The target was an AsnC/Lrp ligand binding domain-containing protein, possibly a single domain of it, from an unclassified Chloroflexota bacterium. The binder was a nanobody. All structures and binding outcomes here were predicted from modelled complexes, not measured.

Target sequence: MGLRAYFLVTLGDHMEQHKSIDMVRQLEEMPEVDFVDPVIGRRDMVIMVVAPVTVQATANKIRAREGIKDLEVLRVVSMLEHHHPSKREPVRVLVPSSV

Starting nanobody: QVQLQESGGGLVQPGGSLRLSCAASGFTVSRYLVGWFRQAPGKEREFVAASLWRWGLTNYADSVKGRFTISTDNAKNTVYLQMNSLNSGDTAVYYCAASKYYHFADRPATEYDYWGQGTQVTVSS

Modelled complex:
């Protein structure tokens, strides 16, 4: 439920600059999204997601957006409570079977 | 293999204009820091301008602000430097450079990983 994942996102090579900037704002408005970090490199942004049901459902929702070329999911390993400088509380998860 | 190829240098009169081009291959100019440096004879290479196009960020050396404009054509994977109101102090070999690492400011040349061969700009009456 509070399943945590980083999404590594690449935008289309020819995506217009203003659409790239607007994409960050739109993603930040999604309830499942904790933060979006624009980055330099072969990826364009990193998204921290806290999913209520499955990480895959959130990934599919974002992939369907115009301008998303690729999205890689890195599921966070749920160990002891992390000392993260996030403004959101770690979410305790009761995870149903997912597929 | 990352490659950068400058073009567009030449001889120009004071007050004139030139547009330099930096054609890139092996990486996408829109998501990396791409900059222009210049080196006059007997001087160290100095920062001119840099762009992180994807996120709309640009920076210029004080000596060129208002006269030079960096821009990007993503379809051609090419970065431009429009140089207006040129004076003799602008005479130099101009280099295109790219960095794998993010430090968006006027950065020393040592922070750039890839360099072009340079193109000569000469401003003379």
């Amino acid at each position: 439920m509070g399943l945590r994942a980083y999404f590594l996102v690449t935008l289309g090579d020819h995506m217009e600059q203003h659409k790239s900037i607007d994409m960050v704002r739109q993603l930040e408005e999604m309830p499942e999204v904790d933060f979006v970090d624009p980055v330099i490199g072969r990826r364009d942004m990193v998204i921290m997601v806290v999913a209520p049901v499955t990480v895959q459902a959130t990934a599919n929702k974002i992939r369907a957006r115009e301008g998303i070329k690729d999205l890689e999911v890195l599921r966070v390993v749920s160990m002891l409570e992390h000392h993260h400088p996030s403004k959101r509380e770690p979410v305790r998860v009761l995870v149903p079977s997912s597929v | 293999q990352v490659q950068l190829q400058e073009s567009g240098g030449g001889l120009v009169q004071p007050g004139g204009s030139l547009r330099l081009s930096c054609a890139a291959s092996g990486f996408t100019v829109s998501r990396y820091l791409v900059g222009w440096f210049r080196q006059a004879p007997g001087k160290e290479r100095e920062f001119v301008a840099a762009s992180l196009w994807r996120w709309g960020l640009t920076n210029y050396a004080d000596s060129v602000k208002g006269r030079f404009t960096i821009s990007t054509d993503n379809a051609k994977n090419t970065v431009y430097l429009q140089m207006n109101s040129l004076n003799s102090g602008d005479t130099a070999v101009y280099y295109c450079a790219a960095s794998k690492y993010y430090h968006f400011a006027d950065r020393p040349a040592t922070e750039y990983d890839y360099w072009g061969q340079g193109t000569q700009v000469t401003v003379s009456s």

Numbering ran sequentially along each chain, without an antibody scheme. The site on the target comprised a loop from Gly12 to Glu16, a helix bearing Gln17, Ser20, Ile21 and Val24, a loop from Val39 to Arg43, and the strand residues Thr10, Leu11, Pro38, Asp44 and Met45. Every replacement was made in the nanobody.

The first mutant was Tyr102Gly, in CDR3, where the tyrosine had rested against target Ile40. With this replacement, the binder was expected to bind much more tightly. Glycine only grazed Ile40, so the gain may have come from relieved crowding or a freer backbone. This became the working design.

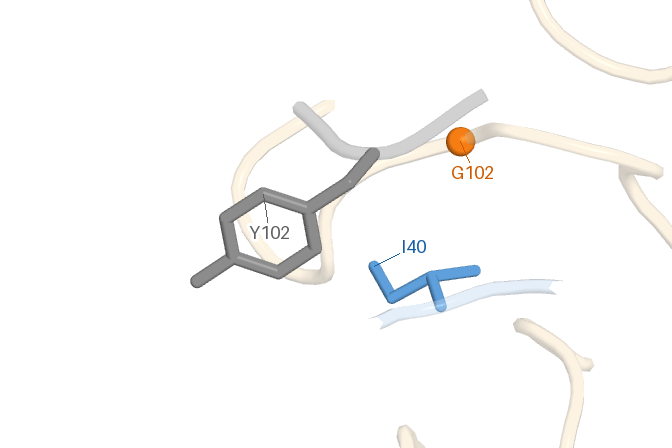
Tyr102Gly beside target Ile40, with the old side chain gray, the new one orange and target residues blue. Here and below, any dashes link polar atoms that lie close in one sampled model; only those that persist from model to model count as bonds in the text.

Arg31Val, Leu52Arg and Gly102Ile came next. Arg31, in CDR1, had formed salt bridges with target Asp13 and Asp44 and hydrogen-bonded to the Leu11 backbone; Leu52, in CDR2, lay against target Ile40, which Gly102 grazed. By the model's reckoning, this was a far weaker binder than the working design. It had no reliable placement. Lost salt bridges and a new charge beside hydrophobic Ile40 were both plausible causes.

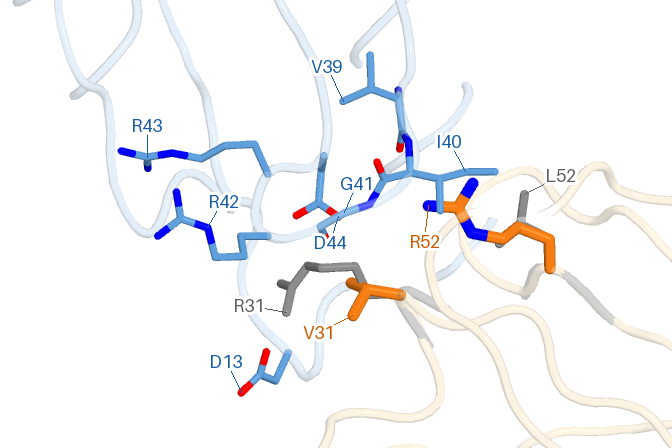
Arg31Val and Leu52Arg near target Asp13, Ile40 and Asp44.

Ser99Arg altered a CDR3 residue with no lasting target contact. It brought a decline in predicted binding. Arginine made no lasting contact either, leaving the decline unexplained.

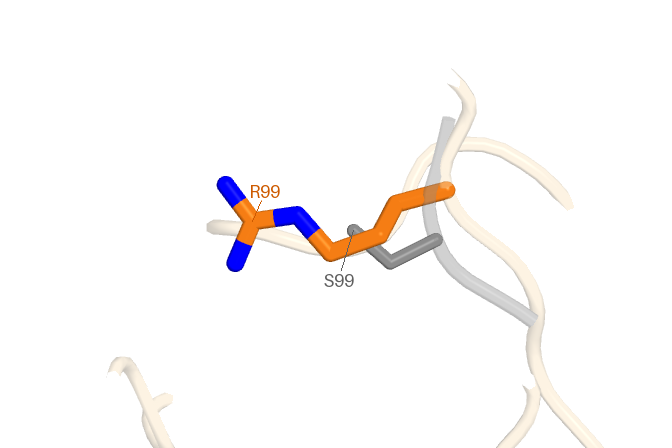
Ser99Arg, with no target residue close enough to draw.

Arg31Thr, Tyr32Trp and Trp55Val were combined. Arg31 had paired with the target's aspartates, and Tyr32 touched target Gly41. Trp55, in CDR2, lay against target Ser20, Val24, Pro38 and Asp44 and hydrogen-bonded to the Val39 backbone. For predicted binding, the combination was strongly detrimental. No dependable complex emerged. Threonine lacked arginine's charge, and valine probably could not fill the indole's space, though neither effect was isolated.

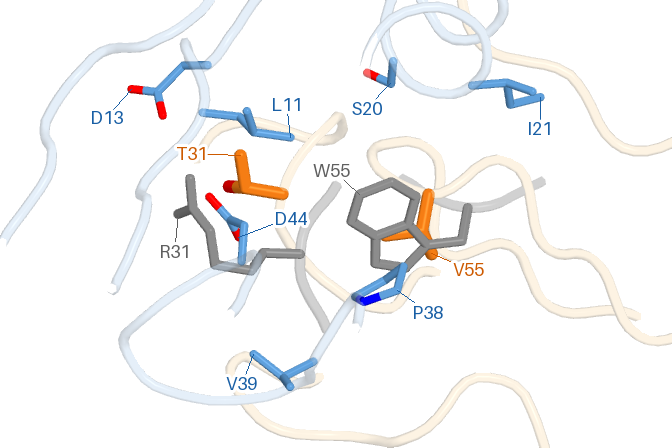
Trp55Val and Arg31Thr near target Asp13, Ser20, Pro38 and Asp44.

Lys100Leu changed a CDR3 residue that skimmed target Ile40. The mutant was likely to bind about as well as the working design. Leucine only brushed Ile40 and Gly41, suggesting that the lysine's charge had contributed little. It was not kept.

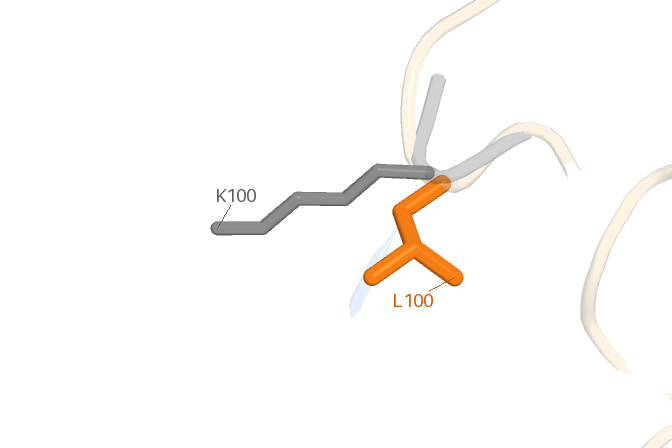
Lys100Leu, with no target residue within drawing distance.

Thr28Ser, Arg31Lys and Ala105Ser followed. Of the old residues, only Arg31 had held the target steadily, at Leu11, Asp13 and Asp44. With these replacements, the binder was expected to bind about as tightly. Lys31 preserved the salt bridges and backbone hydrogen bond, so either positive side chain seemed to serve. Ser28 reached target Asp13 and Ser105 stayed clear, while binder Arg54 lost its salt bridge to target Asp44. The working design was unchanged.

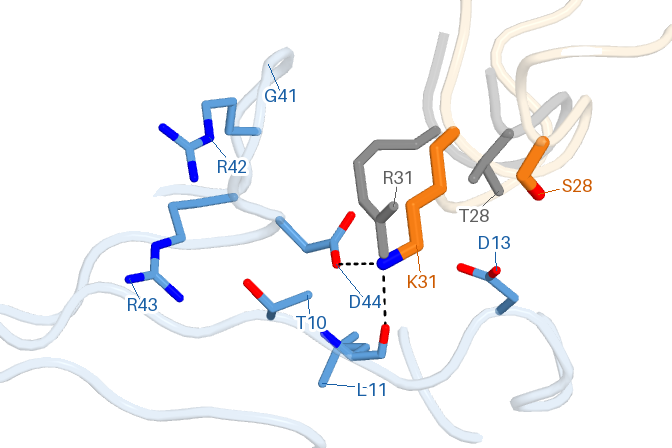
Arg31Lys and Thr28Ser near target Leu11, Asp13 and Asp44.

Tyr32Lys, Tyr101Asp and Gly102Leu replaced a residue resting on target Gly41 and two that grazed Ile40. The model rated this a weaker binder than the working design. Lys32 lost the Gly41 contact, and Asp101 and Leu102 made only glancing ones. Binder Arg54 lost its salt bridge to target Asp44, and Trp55 its hydrogen bond to target Val39, hinting that CDR2 had shifted.

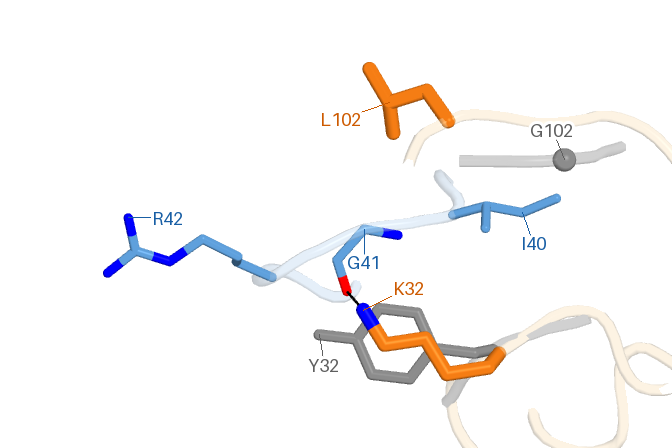
Gly102Leu and Tyr32Lys near target Ile40, Gly41 and Arg42.

The next mutant carried Arg31Lys, Trp53Lys and Gly102Ala. Arg31 had bridged the target's aspartates and Gly102 skimmed Ile40, while Trp53, in CDR2, lay against target Glu16 and Gln17, its backbone hydrogen-bonding to Gln17. The result was a steep decline in predicted binding. The model could not place the binder reliably. Since Lys31 had been tolerated earlier, suspicion fell on the lost ring at 53 or the added methyl at 102.

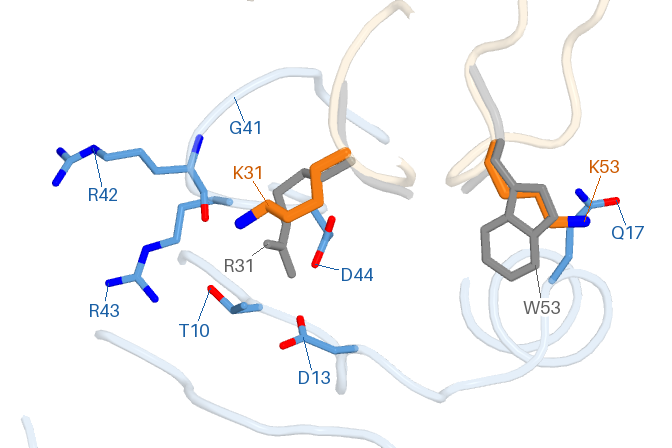
Arg31Lys and Trp53Lys near target Asp13, Gln17 and Asp44.

Arg31Glu, alone, reversed the charge facing target Asp13 and Asp44. As far as predicted binding went, it was severely detrimental. No trustworthy arrangement was found, probably because glutamate both broke the salt bridges and repelled the aspartates.

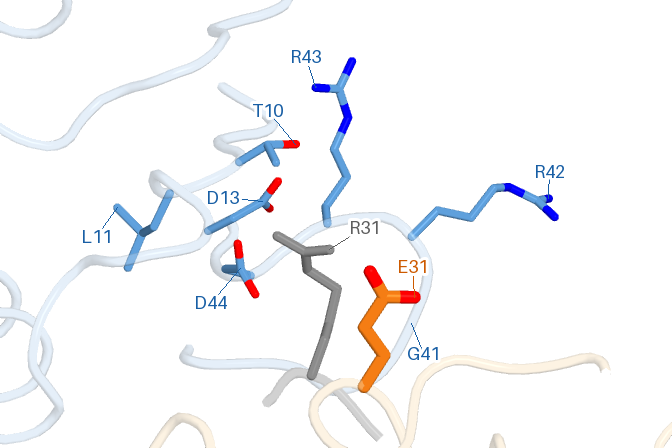
Arg31Glu near target Leu11, Asp13 and Asp44.

Arg31Leu, Tyr32Gln and Arg54Phe were tried together. Arg31 had engaged the target's aspartates and Tyr32 its Gly41. Arg54, in CDR2, lay against target Leu11, formed a salt bridge with Asp44, and hydrogen-bonded to Ser20 and the Gly12 and Met15 backbones. The mutant was likely to bind far less avidly than the working design. Its position was uncertain. Leucine and phenylalanine could supply none of the arginines' polar bonds, a likely cause.

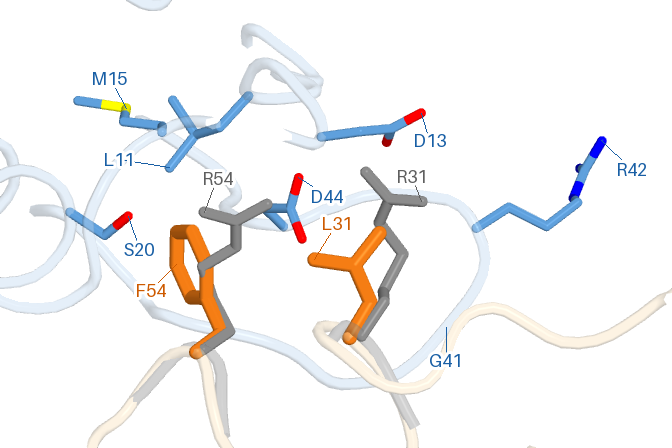
Arg54Phe and Arg31Leu near target Leu11, Asp13, Ser20 and Asp44.

Thr28Ser, Trp53Tyr and Lys100Gln came next. Thr28 had no steady partner, Trp53 lay against target Glu16 and Gln17, and Lys100 grazed target Ile40. With these, the binder was expected to bind more tightly. Tyr53 kept the packing and backbone hydrogen bond with Gln17, and Gln100 skimmed target Ile40 through Arg42. Ser28 touched target Asp13, whose backbone gained hydrogen bonds from binder Ser30 and framework Asn74. A closer fit there may have helped, though no single replacement could be credited. All three entered the working design.

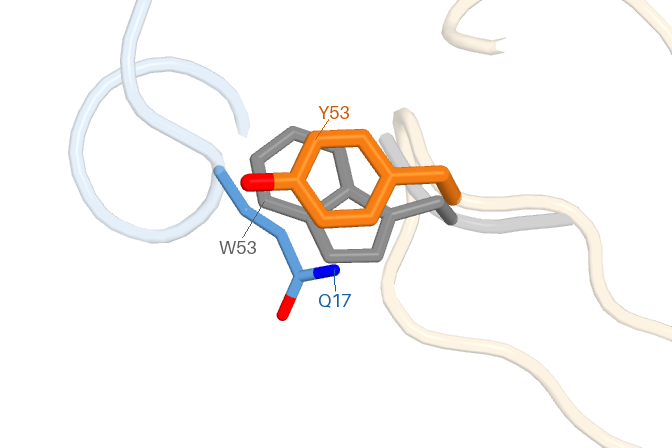
Trp53Tyr beside target Gln17.

Tyr32Phe, Trp55Val and Thr58Asp were then combined. Tyr32 by now had no steady contact, nor had Thr58, whereas Trp55 covered target Ser20, Ile21, Val24, Pro38 and Asp44. By the model's reckoning, this was a much weaker binder than the working design. It found no settled position. Both mutants containing Val55 had fared this way, suggesting that the patch needed a large side chain.

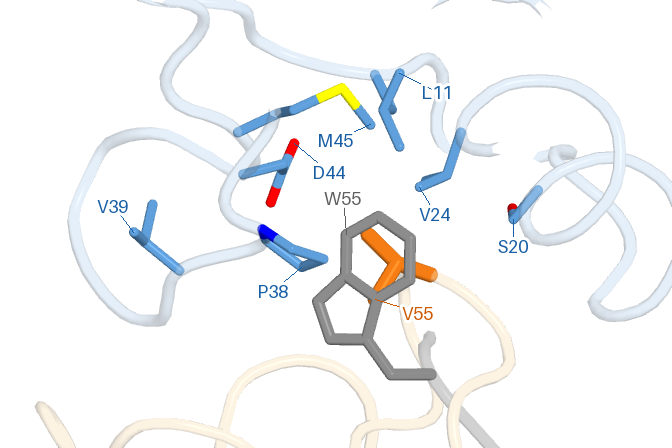
Trp55Val near target Ser20, Val24, Pro38 and Asp44.

Leu52Phe and Thr110Asn changed a residue lying against target Ile40 and a CDR3 residue without steady contact. They produced no real shift in predicted binding. Phe52 also rested on Ile40, which apparently accepted either hydrophobic side chain, and Asn110 stayed clear. The pair was not kept.

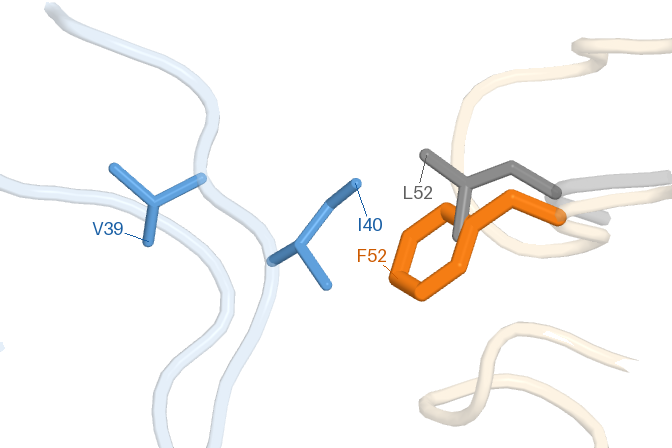
Leu52Phe beside target Val39 and Ile40.

Leu52Phe was then joined by Tyr101Glu and His103Asp in CDR3. Leu52 had touched target Ile40 and Tyr101 target Gly41; His103 had no steady partner. For predicted binding, the set was beneficial. Phe52 stayed on Ile40, Glu101 brushed Ile40 through Arg42, and Asp103 made no lasting contact. Binder Tyr53 and Trp55 gained hydrogen bonds to the backbones of target Gln17 and Asp44, respectively. Negative charge near target Arg42 may have helped, although no salt bridge appeared and Asp101 had featured in a weaker mutant. All three were carried forward.

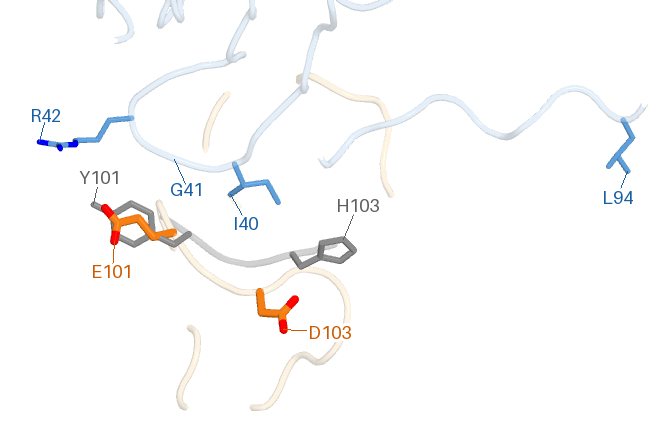
Tyr101Glu and His103Asp near target Ile40, Gly41 and Arg42.

Tyr53Ser removed a ring that lay against target Gln17 and hydrogen-bonded to its backbone. The mutant was likely to bind far less avidly than the working design. Ser53 kept only the bond made by its own backbone, and binder Arg31 and Asn74 lost their bonds to target Asp13. The ring had probably steadied the surrounding interface.

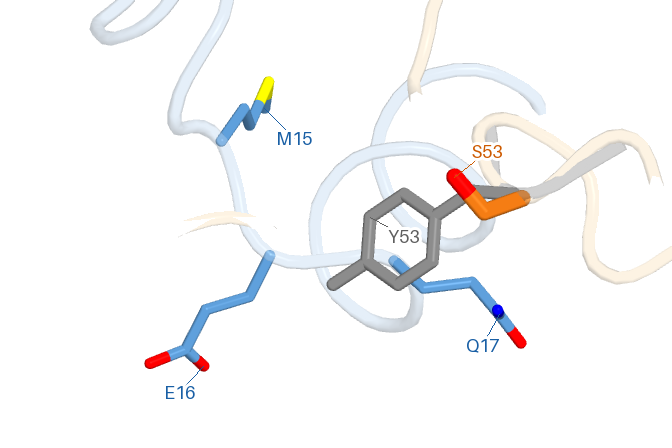
Tyr53Ser near target Met15, Glu16 and Gln17.

Tyr53Arg and Gln100Met replaced residues resting on target Gln17 and Arg42, respectively. With both, the binder was expected to bind much less tightly. Arg53 still lay against Gln17 but lost the hydrogen bond to its backbone, and Met100 merely brushed target Gly41. Binder Trp55 and Asn74 also lost hydrogen bonds. Bulk alone at 53 seemed a poor substitute for a ring, though Met100 could have contributed.

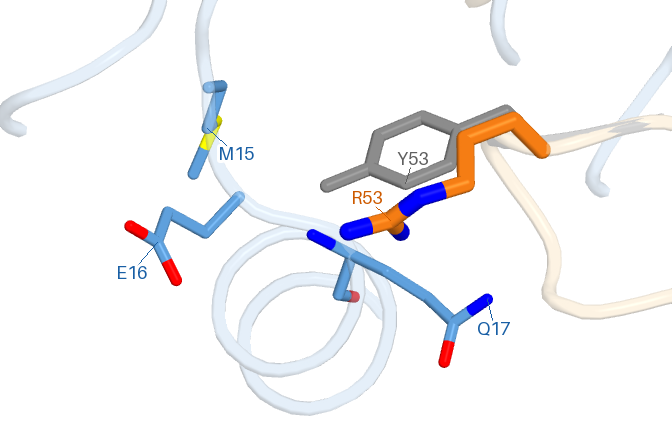
Tyr53Arg near target Met15, Glu16 and Gln17.

Arg31Gln, Phe52Tyr and Arg54Ser followed. Arg31 had formed a salt bridge with target Asp13 and Arg54 with target Asp44, while Phe52 lay on target Ile40. The model rated this a far weaker binder than the working design. No convincing complex formed, probably because neutral polar side chains could not replace the charge pairs.

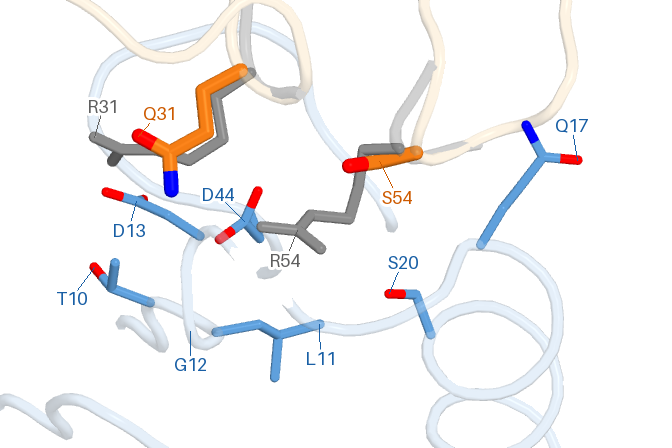
Arg54Ser and Arg31Gln near target Asp13, Ser20 and Asp44.

Leu33Ile, in CDR1, was paired with Ser99Arg; neither old residue had a steady target contact. The pair brought an improvement in predicted binding. Ile33 settled against target Ile40, while Arg99 again had no lasting partner. The added hydrophobic contact was a plausible cause, since Ser99Arg alone had been unfavorable, albeit in an earlier design. Both were kept.

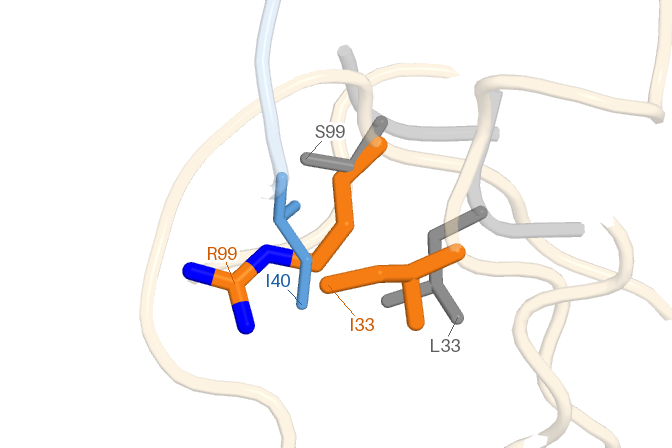
Leu33Ile and Ser99Arg, with target Ile40.

That mutant was the best overall, with a confidently modelled interface and far better predicted binding than the start. It carried Thr28Ser, Leu33Ile, Leu52Phe, Trp53Tyr, Ser99Arg, Lys100Gln, Tyr101Glu, Tyr102Gly and His103Asp.

Final nanobody: QVQLQESGGGLVQPGGSLRLSCAASGFSVSRYIVGWFRQAPGKEREFVAASFYRWGLTNYADSVKGRFTISTDNAKNTVYLQMNSLNSGDTAVYYCAARQEGDFADRPATEYDYWGQGTQVTVSS

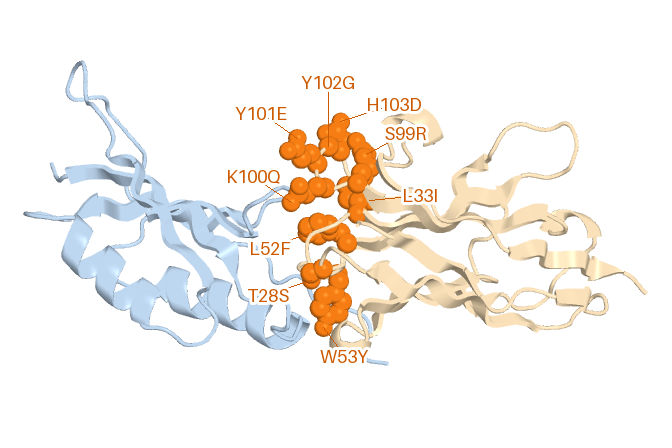
The whole final complex, with the target pale blue, the binder pale orange and side chains differing from the start as orange spheres.

The predictions favored an interface carried by CDR1 and CDR2. Binder position 31 called for a positive side chain facing target Asp13 and Asp44, and position 53 for an aromatic ring against target Gln17. Arg54, bonding to the target's Gly12 loop, Ser20 and Asp44, and Trp55, covering target Ile21, Val24 and Pro38, appeared worth preserving, though neither was replaced alone. Hydrophobic side chains at binder positions 33 and 52 suited target Ile40, and glycine was preferred at 102. The predictions argued against neutral or negative residues at 31, serine or basic residues at 53, loss of the charge at 54, a small side chain at 55, and bulk at 102.